Reading nanobody substitutions against a Rhodotorula barrel protein

The target is a stress-response A/B barrel domain-containing protein from Rhodotorula, possibly a single domain of it: MPPVYRVILVQYKADLDSEAKERIARGYLALAEQCKRDGQSYFTVGGGANISQEGLSGTTEQAFVVTFPSREDLDYFIRHDPVRAKYKEQIMPSFEELRVADFEENVFG

The starting binder is a nanobody, numbered sequentially: QVQLQESGGGLVQPGGSLRLSCAASGTDVGINPMGWYRQAPGKERELVASILIGDLKNYAESVEGRFTISRDNVKNTLYLQMNSLKPEDTAMYYCRDYFTDSWGQGTQVTVSS

The predicted pose of the binder on its target:
């Protein structure tokens, strides 16, 4: 089974300061250790500030890549993980725009 | 410079209680996402409890209902109240500040008769 990736591109509301943005981001990274499926951590996550230099990023301020072992783990993350659900509810008002892509590694069709 | 100092560990009988403290300087415990971790001999360090944005608290299944994470913004201190302690809770306990990616030195908790 190929790994599954979620890419998240973030634009925050204009009134958030840089420390608030970083606290949200660090809390999101911490979910990898806090979210469990059958008592086990089931994804990894990395992210960072957008450092692109080619003018192709629009308004993206930060990006995250979440890696799951399977489609079933991604589905659990989306639909059933109570820790992720509560964190999402807390932080959603801070975003001006989110763009998300979910894909299987090296699968284009 | 960020410093986190844990205290409050010790030897306690099964069923007993302890309160761990993590005193901080150079960082703000009141608004930063924070966590408690533990490491028993020969085991990997594991998350015990965390407090995230909006005071969202999360606990390891093994401690839920027995441990409570909290903080005091005036004292800039994170706490872990540990009740109904079991021998399995024996470990070195560490405080973590997720914003600064900083760790304390640890405090030993030993649950033994």
């Amino acid at each position: 089974m190929p790994p599954v990736y979620r890419v998240i591109l973030v634009q925050y509301k204009a009134d958030l300061d840089s420390e608030a943005k970083e606290r949200i981001a660090r809390g999101y990274l911490a979910l990898a250790e806090q979210c469990k499926r059958d008592g086990q951590s089931y994804f990894t996550v990395g992210g960072g500030a957008n450092i692109s230099q080619e003018g192709l990023s629009g308004t993206t301020e930060q990006a995250f890549v979440v890696t799951f072992p399977s489609r079933e783990d991604l589905d659990y993350f989306i639909r059933h993980d109570p820790v992720r659900a509560k964190y999402k509810e807390q932080i959603m008002p801070s975003f001006e725009e989110l763009r998300v892509a979910d894909f299987e590694e090296n699968v284009f069709g | 410079q960020v410093q986190l100092q844990e205290s409050g560990g010790g030897l306690v009988q099964p069923g007993g209680s302890l309160r761990l403290s993590c005193a901080a300087s150079g960082t703000d415990v009141g608004i930063n996402p924070m966590g408690w971790y533990r490491q028993a001999p020969g085991k990997e360090r594991e998350l015990v409890a965390s407090i995230l944005i909006g005071d969202l608290k999360n606990y390891a299944e093994s401690v839920e209902g027995r441990f409570t994470i909290s903080r005091d913004n005036v004292k800039n201190t994170l706490y872990l109240q540990m009740n109904s302690l079991k021998p399995e809770d024996t470990a070195m306990y560490y405080c973590r500040d997720y914003f600064t990616d900083s760790w304390g030195q640890g405090t030993q908790v030993t649950v033994s008769s």

All structures and binding effects here are computed predictions, not measurements.

Q: Binder Ser50 hydrogen-bonds to target Gln34, and binder Leu52 rests against target Gln34 and Tyr87. What does Ser50→Lys/Leu52→Lys do?

A: Predicted binding is much weaker, and no reliable pose emerges. Long, charged side chains may be hard to bury where a small hydroxyl and a hydrophobic group sat.

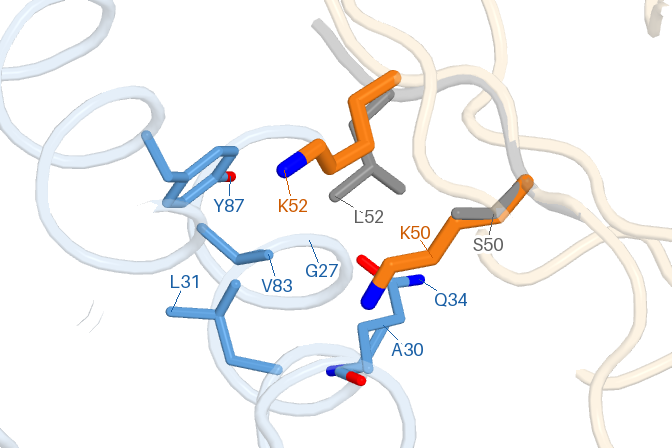
Ser50→Lys/Leu52→Lys on the earlier pose near target Gln34 and Tyr87, with old side chains gray, new ones orange and target residues blue. Dashes in these pictures mark polar contacts in a single prediction; a bond that most other predictions lack is treated as absent in the text.

Q: Binder Asn32, Pro33 and Ile53 all meet target Arg23. Ile53 also reaches target Ile24 and Tyr87, while binder Tyr98 covers target Ala30. How does Asn32→Pro/Pro33→Glu/Ile53→Thr/Tyr98→Trp fare?

A: It ranks far lower, with no dependable placement. Moving the proline could reshape CDR1, the first binding loop, and threonine offers less hydrophobic surface.

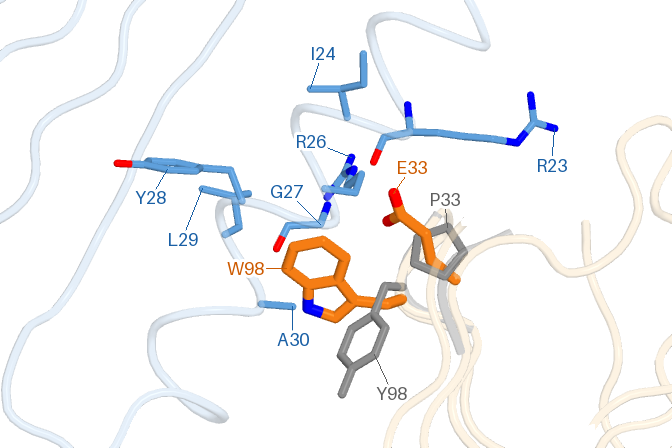
Pro33→Glu/Tyr98→Trp on the earlier pose, near target Arg23, Arg26 and Ala30.

Q: Binder Gly54 grazes target Gln90, and binder Phe99 lies against target Glu19, Glu22 and Arg23. With Ser50 and Ile53 changing too, what comes of Ser50→Gly/Ile53→Glu/Gly54→Met/Phe99→Glu?

A: The predicted loss is large and the pose uncertain. Glu53 would put charge against hydrophobic residues, and Glu99 might be repelled by the target's glutamates.

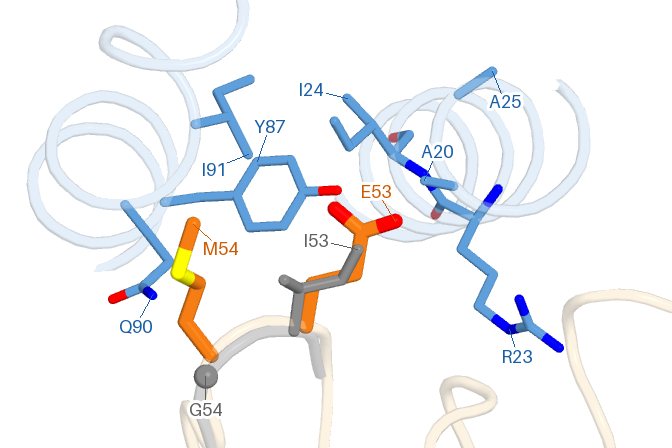
Ile53→Glu/Gly54→Met on the earlier pose, near target Ile24, Tyr87 and Gln90.

Q: Binder Ile31 touches target Arg23, Ile53 touches target Arg23, Ile24 and Tyr87, and Leu56 touches target Lys86 and Tyr87. What about Ile31→Leu/Ile53→Leu/Leu56→Asn?

A: The modelled interaction gets stronger, and this variant becomes the running best. Both new leucines keep their predecessors' partners. Asn56 and the Leu53 backbone hydrogen-bond to target Gln90, though binder Asn58 loosens from target Val83. Adding polar bonds while preserving hydrophobic packing plausibly explains the gain.

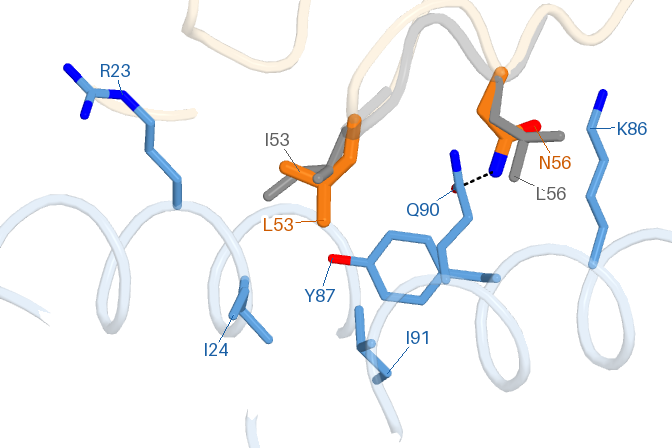
Ile53→Leu/Leu56→Asn beside target Ile24, Lys86, Tyr87 and Gln90.

Q: In the running best, binder Asn32, Pro33 and Phe99 contact target Arg23, and Leu52 leans on target Tyr87. Where does Asn32→Gln/Pro33→Asp/Leu52→Asp/Phe99→Tyr land?

A: It ranks far lower, without a trustworthy pose. Aspartates are costly to strip of water and probably replace the nonpolar packing of proline and leucine poorly.

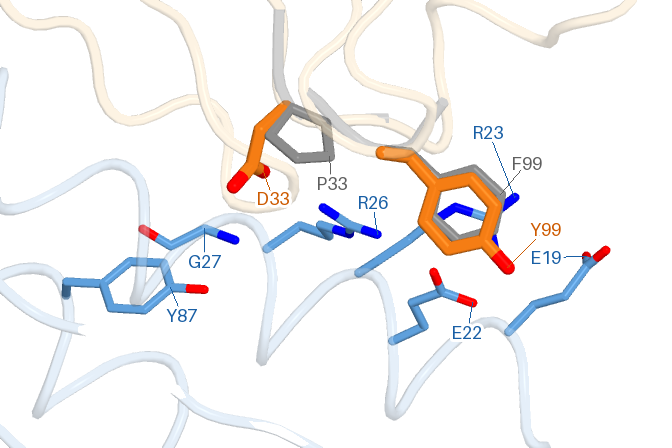
Pro33→Asp/Phe99→Tyr on the earlier pose, near target Glu19, Glu22 and Arg23.

Q: Binder Leu31 touches target Arg23, and Leu53 spans target Arg23, Ile24 and Tyr87. What follows from Leu31→Pro/Leu53→Ala?

A: The pair is computed to be strongly unfavorable. Pro31 still meets target Arg23. Ala53 contacts target Tyr87 and Gln90 but no longer Arg23 or Ile24, suggesting that a methyl group cannot fill this space.

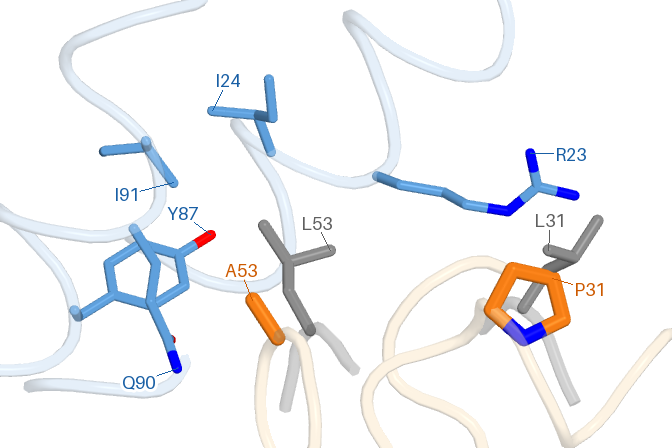
Leu31→Pro/Leu53→Ala beside target Arg23, Ile24 and Tyr87.

Q: Binder Tyr98 covers target Ala30 and hydrogen-bonds to target Gln34, while Leu53 holds the patch around target Ile24. How does Leu53→Asn/Tyr98→Trp compare?

A: Predicted binding is far weaker. Asn53 retains only target Tyr87. Trp98 lies against target Ala30 and Gln34 without the hydrogen bond. Similar size apparently does not make a polar amide a substitute for leucine, though losing the tyrosine hydroxyl may matter too.

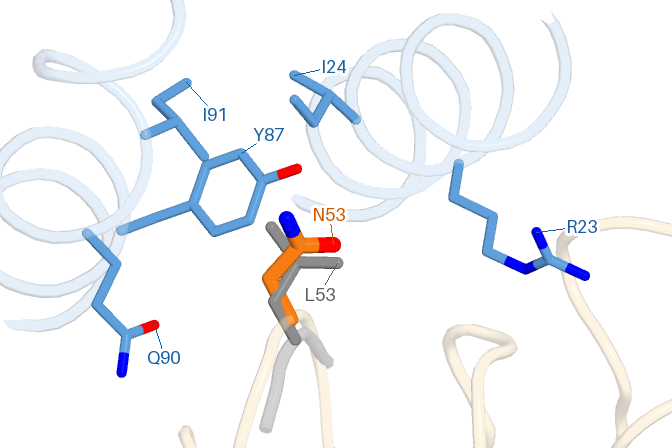
Leu53→Asn beside target Arg23, Ile24 and Tyr87.

Q: Binder Leu31, Leu53 and Phe99 surround target Arg23, and Asn58 skims target Gln34 and Val83. What is the effect of Leu31→Phe/Leu53→Asn/Asn58→Tyr/Phe99→Asp?

A: A large predicted loss results, with no settled pose. Asn53 is again a suspect, as is an acidic residue 99 near the target's glutamates.

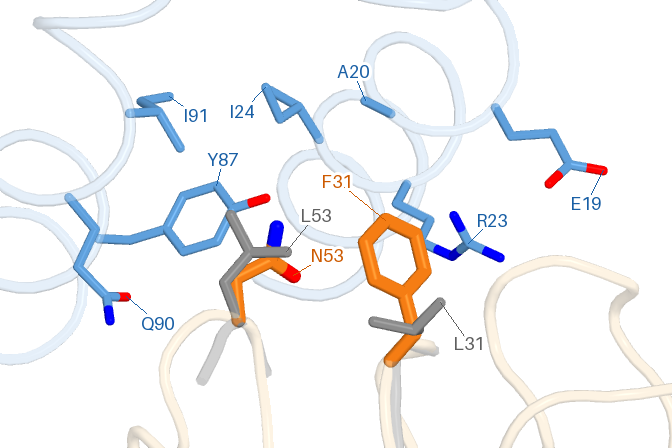
Leu31→Phe/Leu53→Asn on the earlier pose, near target Glu19, Arg23 and Ile24.

Q: Binder Asn32 hydrogen-bonds to target Arg23, and Leu52 and Leu53 share target Tyr87. What happens with Asn32→Ile/Leu52→Pro/Leu53→Val?

A: The modelled interaction gets much weaker, and its geometry is unresolved. Isoleucine cannot make the side-chain hydrogen bond, proline may distort CDR2, and valine has less reach.

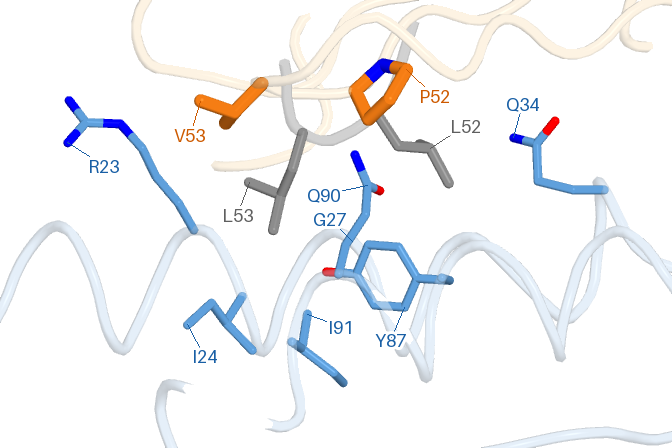
Leu52→Pro/Leu53→Val on the earlier pose, near target Ile24, Gln34 and Tyr87.

Q: Binder Ser50 bonds to target Gln34, and Leu52 touches target Tyr87. What does the chemically conservative Ser50→Thr/Leu52→Val do?

A: It ranks far lower. Val52 keeps target Tyr87, and binder Asn58 gains a bond to target Lys86, but neither Thr50 nor binder Tyr98 hydrogen-bonds to target Gln34. Branching close to the backbone may disturb the fit around that glutamine.

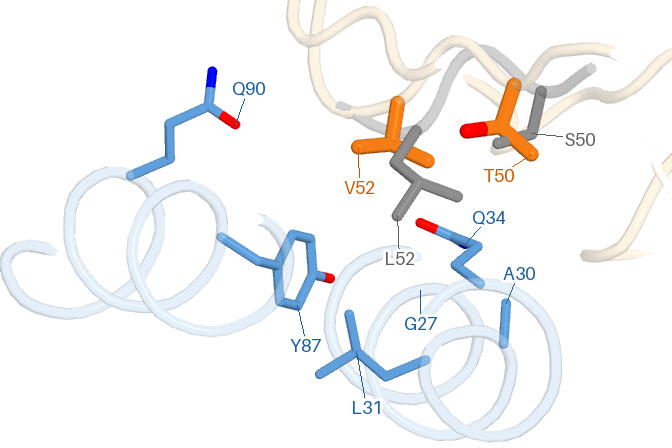
Ser50→Thr/Leu52→Val beside target Ala30, Gln34 and Tyr87.

Q: Neither binder Gly54 nor Thr100 has a steady target contact. What should we expect of Gly54→Pro/Thr100→Tyr?

A: Predicted binding is stronger, and both substitutions enter the running best. Neither new residue makes a steady contact, so the effect seems indirect. Binder Leu52 adds target Ala30 and Gln34, Asn56 leaves target Lys86, and the backbone bond to target Gln90 passes from Leu53 to Asp55. Proline may stiffen CDR2 in a useful shape, but Tyr100 could also contribute.

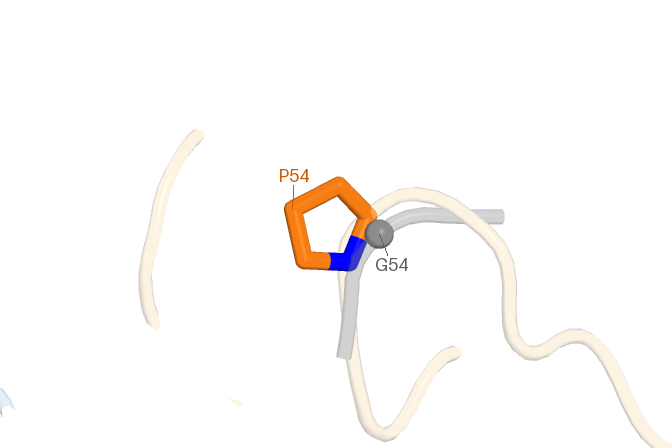
Gly54→Pro, with no target residue near enough to draw.

Q: Binder Ser50, Leu52 and Tyr98 now converge on target Gln34, while Asn32 bonds to target Arg23. How does Asn32→Gln/Ser50→Leu/Leu52→His/Tyr98→Asn perform?

A: It is computed to be highly unfavorable, and no convincing pose appears. Replacing every member of that cluster probably dismantles both its packing and its hydrogen bonds.

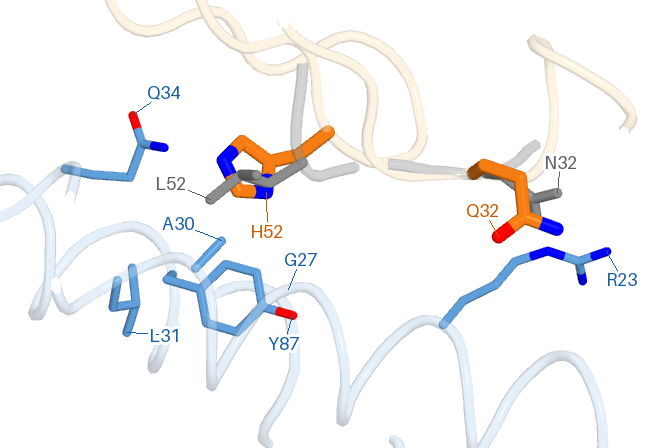
Asn32→Gln/Leu52→His on the earlier pose, near target Arg23, Gln34 and Tyr87.

Q: Binder Gly30 has no steady contact, Leu52 meets target Ala30, Gln34 and Tyr87, Asn56 bonds to target Gln90, and Lys57 brushes target Lys86. What about Gly30→Ser/Leu52→Ile/Asn56→Ile/Lys57→Ile?

A: The variant ranks far lower and cannot be placed reliably. Ile56 lacks an amide for target Gln90, and Ile52 branches near the backbone, so either could be responsible.

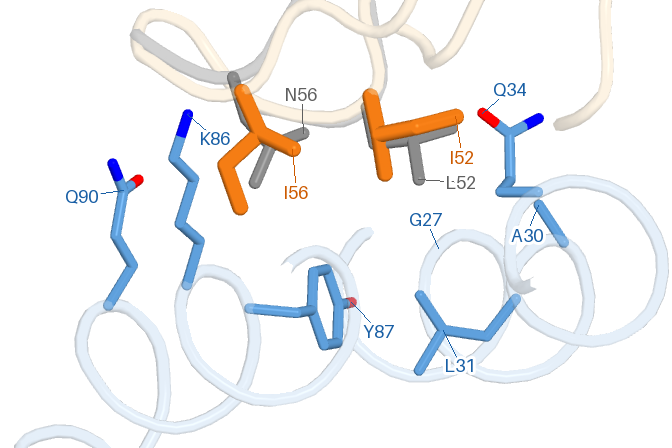
Leu52→Ile/Asn56→Ile beside target Gln34, Tyr87 and Gln90.

Q: Binder Asn32 bonds to target Arg23, and Asp101 barely reaches target Arg26. With Gly30 and Lys57 also at the margins, what comes of Gly30→Ser/Asn32→Ser/Lys57→Ile/Asp101→Lys?

A: A predicted gain makes this the running best. Ser32 hydrogen-bonds to target Arg26, while the Ser30 and Ile57 backbones bond to target Arg23 and Lys86. Lys101 only grazes target Glu33, which binder Tyr37 releases. Binder Pro33 shifts onto target Arg26 and Gly27. CDR1 seems better seated, and removing Lys57 may ease repulsion from target Lys86. Ser30 and Ile57 also appeared in the previous variant, so their company evidently matters.

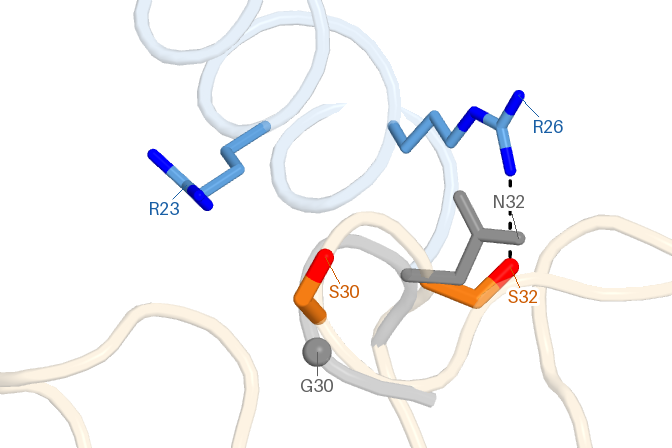
Gly30→Ser/Asn32→Ser near target Arg23 and Arg26, with the earlier binder overlaid on the variant's pose.

Q: Binder Ser32 bonds to target Arg26, Leu52 touches target Gln34 and Tyr87, and Lys101 skims target Glu33. What does Ser32→Asn/Leu52→Ile/Lys101→Asp do?

A: The modelled interaction gets far weaker. Asn32 returns to target Arg23, binder Ser30 loses its bond there, and Asp101 has no steady partner. Ile52 keeps leucine's partners and adds target Gly27, and binder Tyr37 regains target Glu33. The contacts do not fully explain so large a drop, though undoing the CDR1 arrangement may contribute.

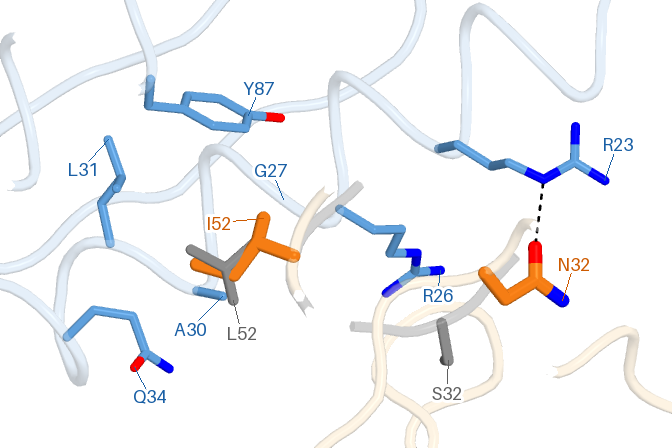
Ser32→Asn/Leu52→Ile beside target Arg23, Arg26, Gln34 and Tyr87.

Q: Binder Leu31 touches target Glu19 and Arg23, Ser50 bonds to target Gln34, and Leu53 meets target Arg23, Ile24 and Tyr87. How does Leu31→Ile/Ser50→Arg/Leu53→Met fare?

A: The predicted loss is large. Ile31 adds target Glu22 and Arg26, and Arg50 still bonds to target Gln34. However, Met53 trades target Arg23 and Ile24 for Ile91, and binder Ile57 and Asn58 lose their bonds to target Lys86. The longer side chains may push CDR2 out of position.

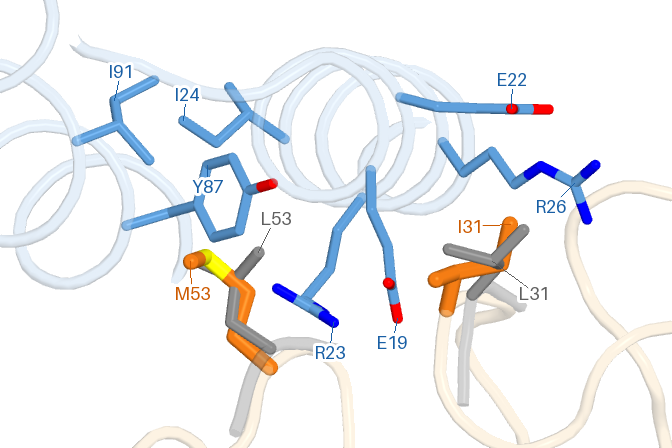
Leu31→Ile/Leu53→Met beside target Arg23, Ile24, Tyr87 and Ile91.

The best design overall carries Gly30→Ser/Ile31→Leu/Asn32→Ser/Ile53→Leu/Gly54→Pro/Leu56→Asn/Lys57→Ile/Thr100→Tyr/Asp101→Lys. It ranks far higher than the start, with a confidently predicted interface: QVQLQESGGGLVQPGGSLRLSCAASGTDVSLSPMGWYRQAPGKERELVASILLPDNINYAESVEGRFTISRDNVKNTLYLQMNSLKPEDTAMYYCRDYFYKSWGQGTQVTVSS

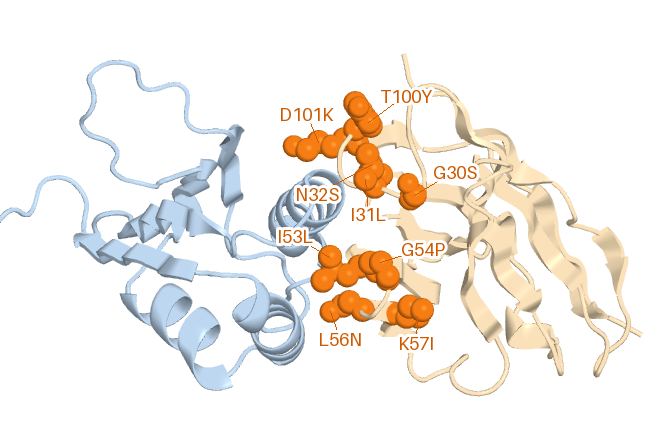
The final complex, with the target pale blue, the binder pale orange and side chains that differ from the start as orange spheres.

What does this target want? Every variant combines substitutions, so individual preferences are inferences. The predictions favor a hydrophobic center on the target's helices, with binder Leu52 against target Gln34 and Tyr87, and Leu53 against target Arg23, Ile24 and Tyr87. Binder Leu31, Pro33 and Phe99 extend the packing along the helix bearing target Arg23 and Arg26, and Pro54 may support the CDR2 shape.

Around that center they favor precisely placed polar groups: binder Ser50 and Tyr98 for target Gln34, Ser32 for target Arg26, Asn56 for target Gln90 and Asn58 for target Lys86. Binder Arg96, never varied, forms a salt bridge with target Glu33.

They disfavor charged, polar or shortened side chains at binder positions 52 and 53, acidic residues at 33 and 99, and added bulk at 50. Even close relatives of Ser50 and Leu52 appear only in variants with much weaker predicted binding, so preserve that center and explore its edges.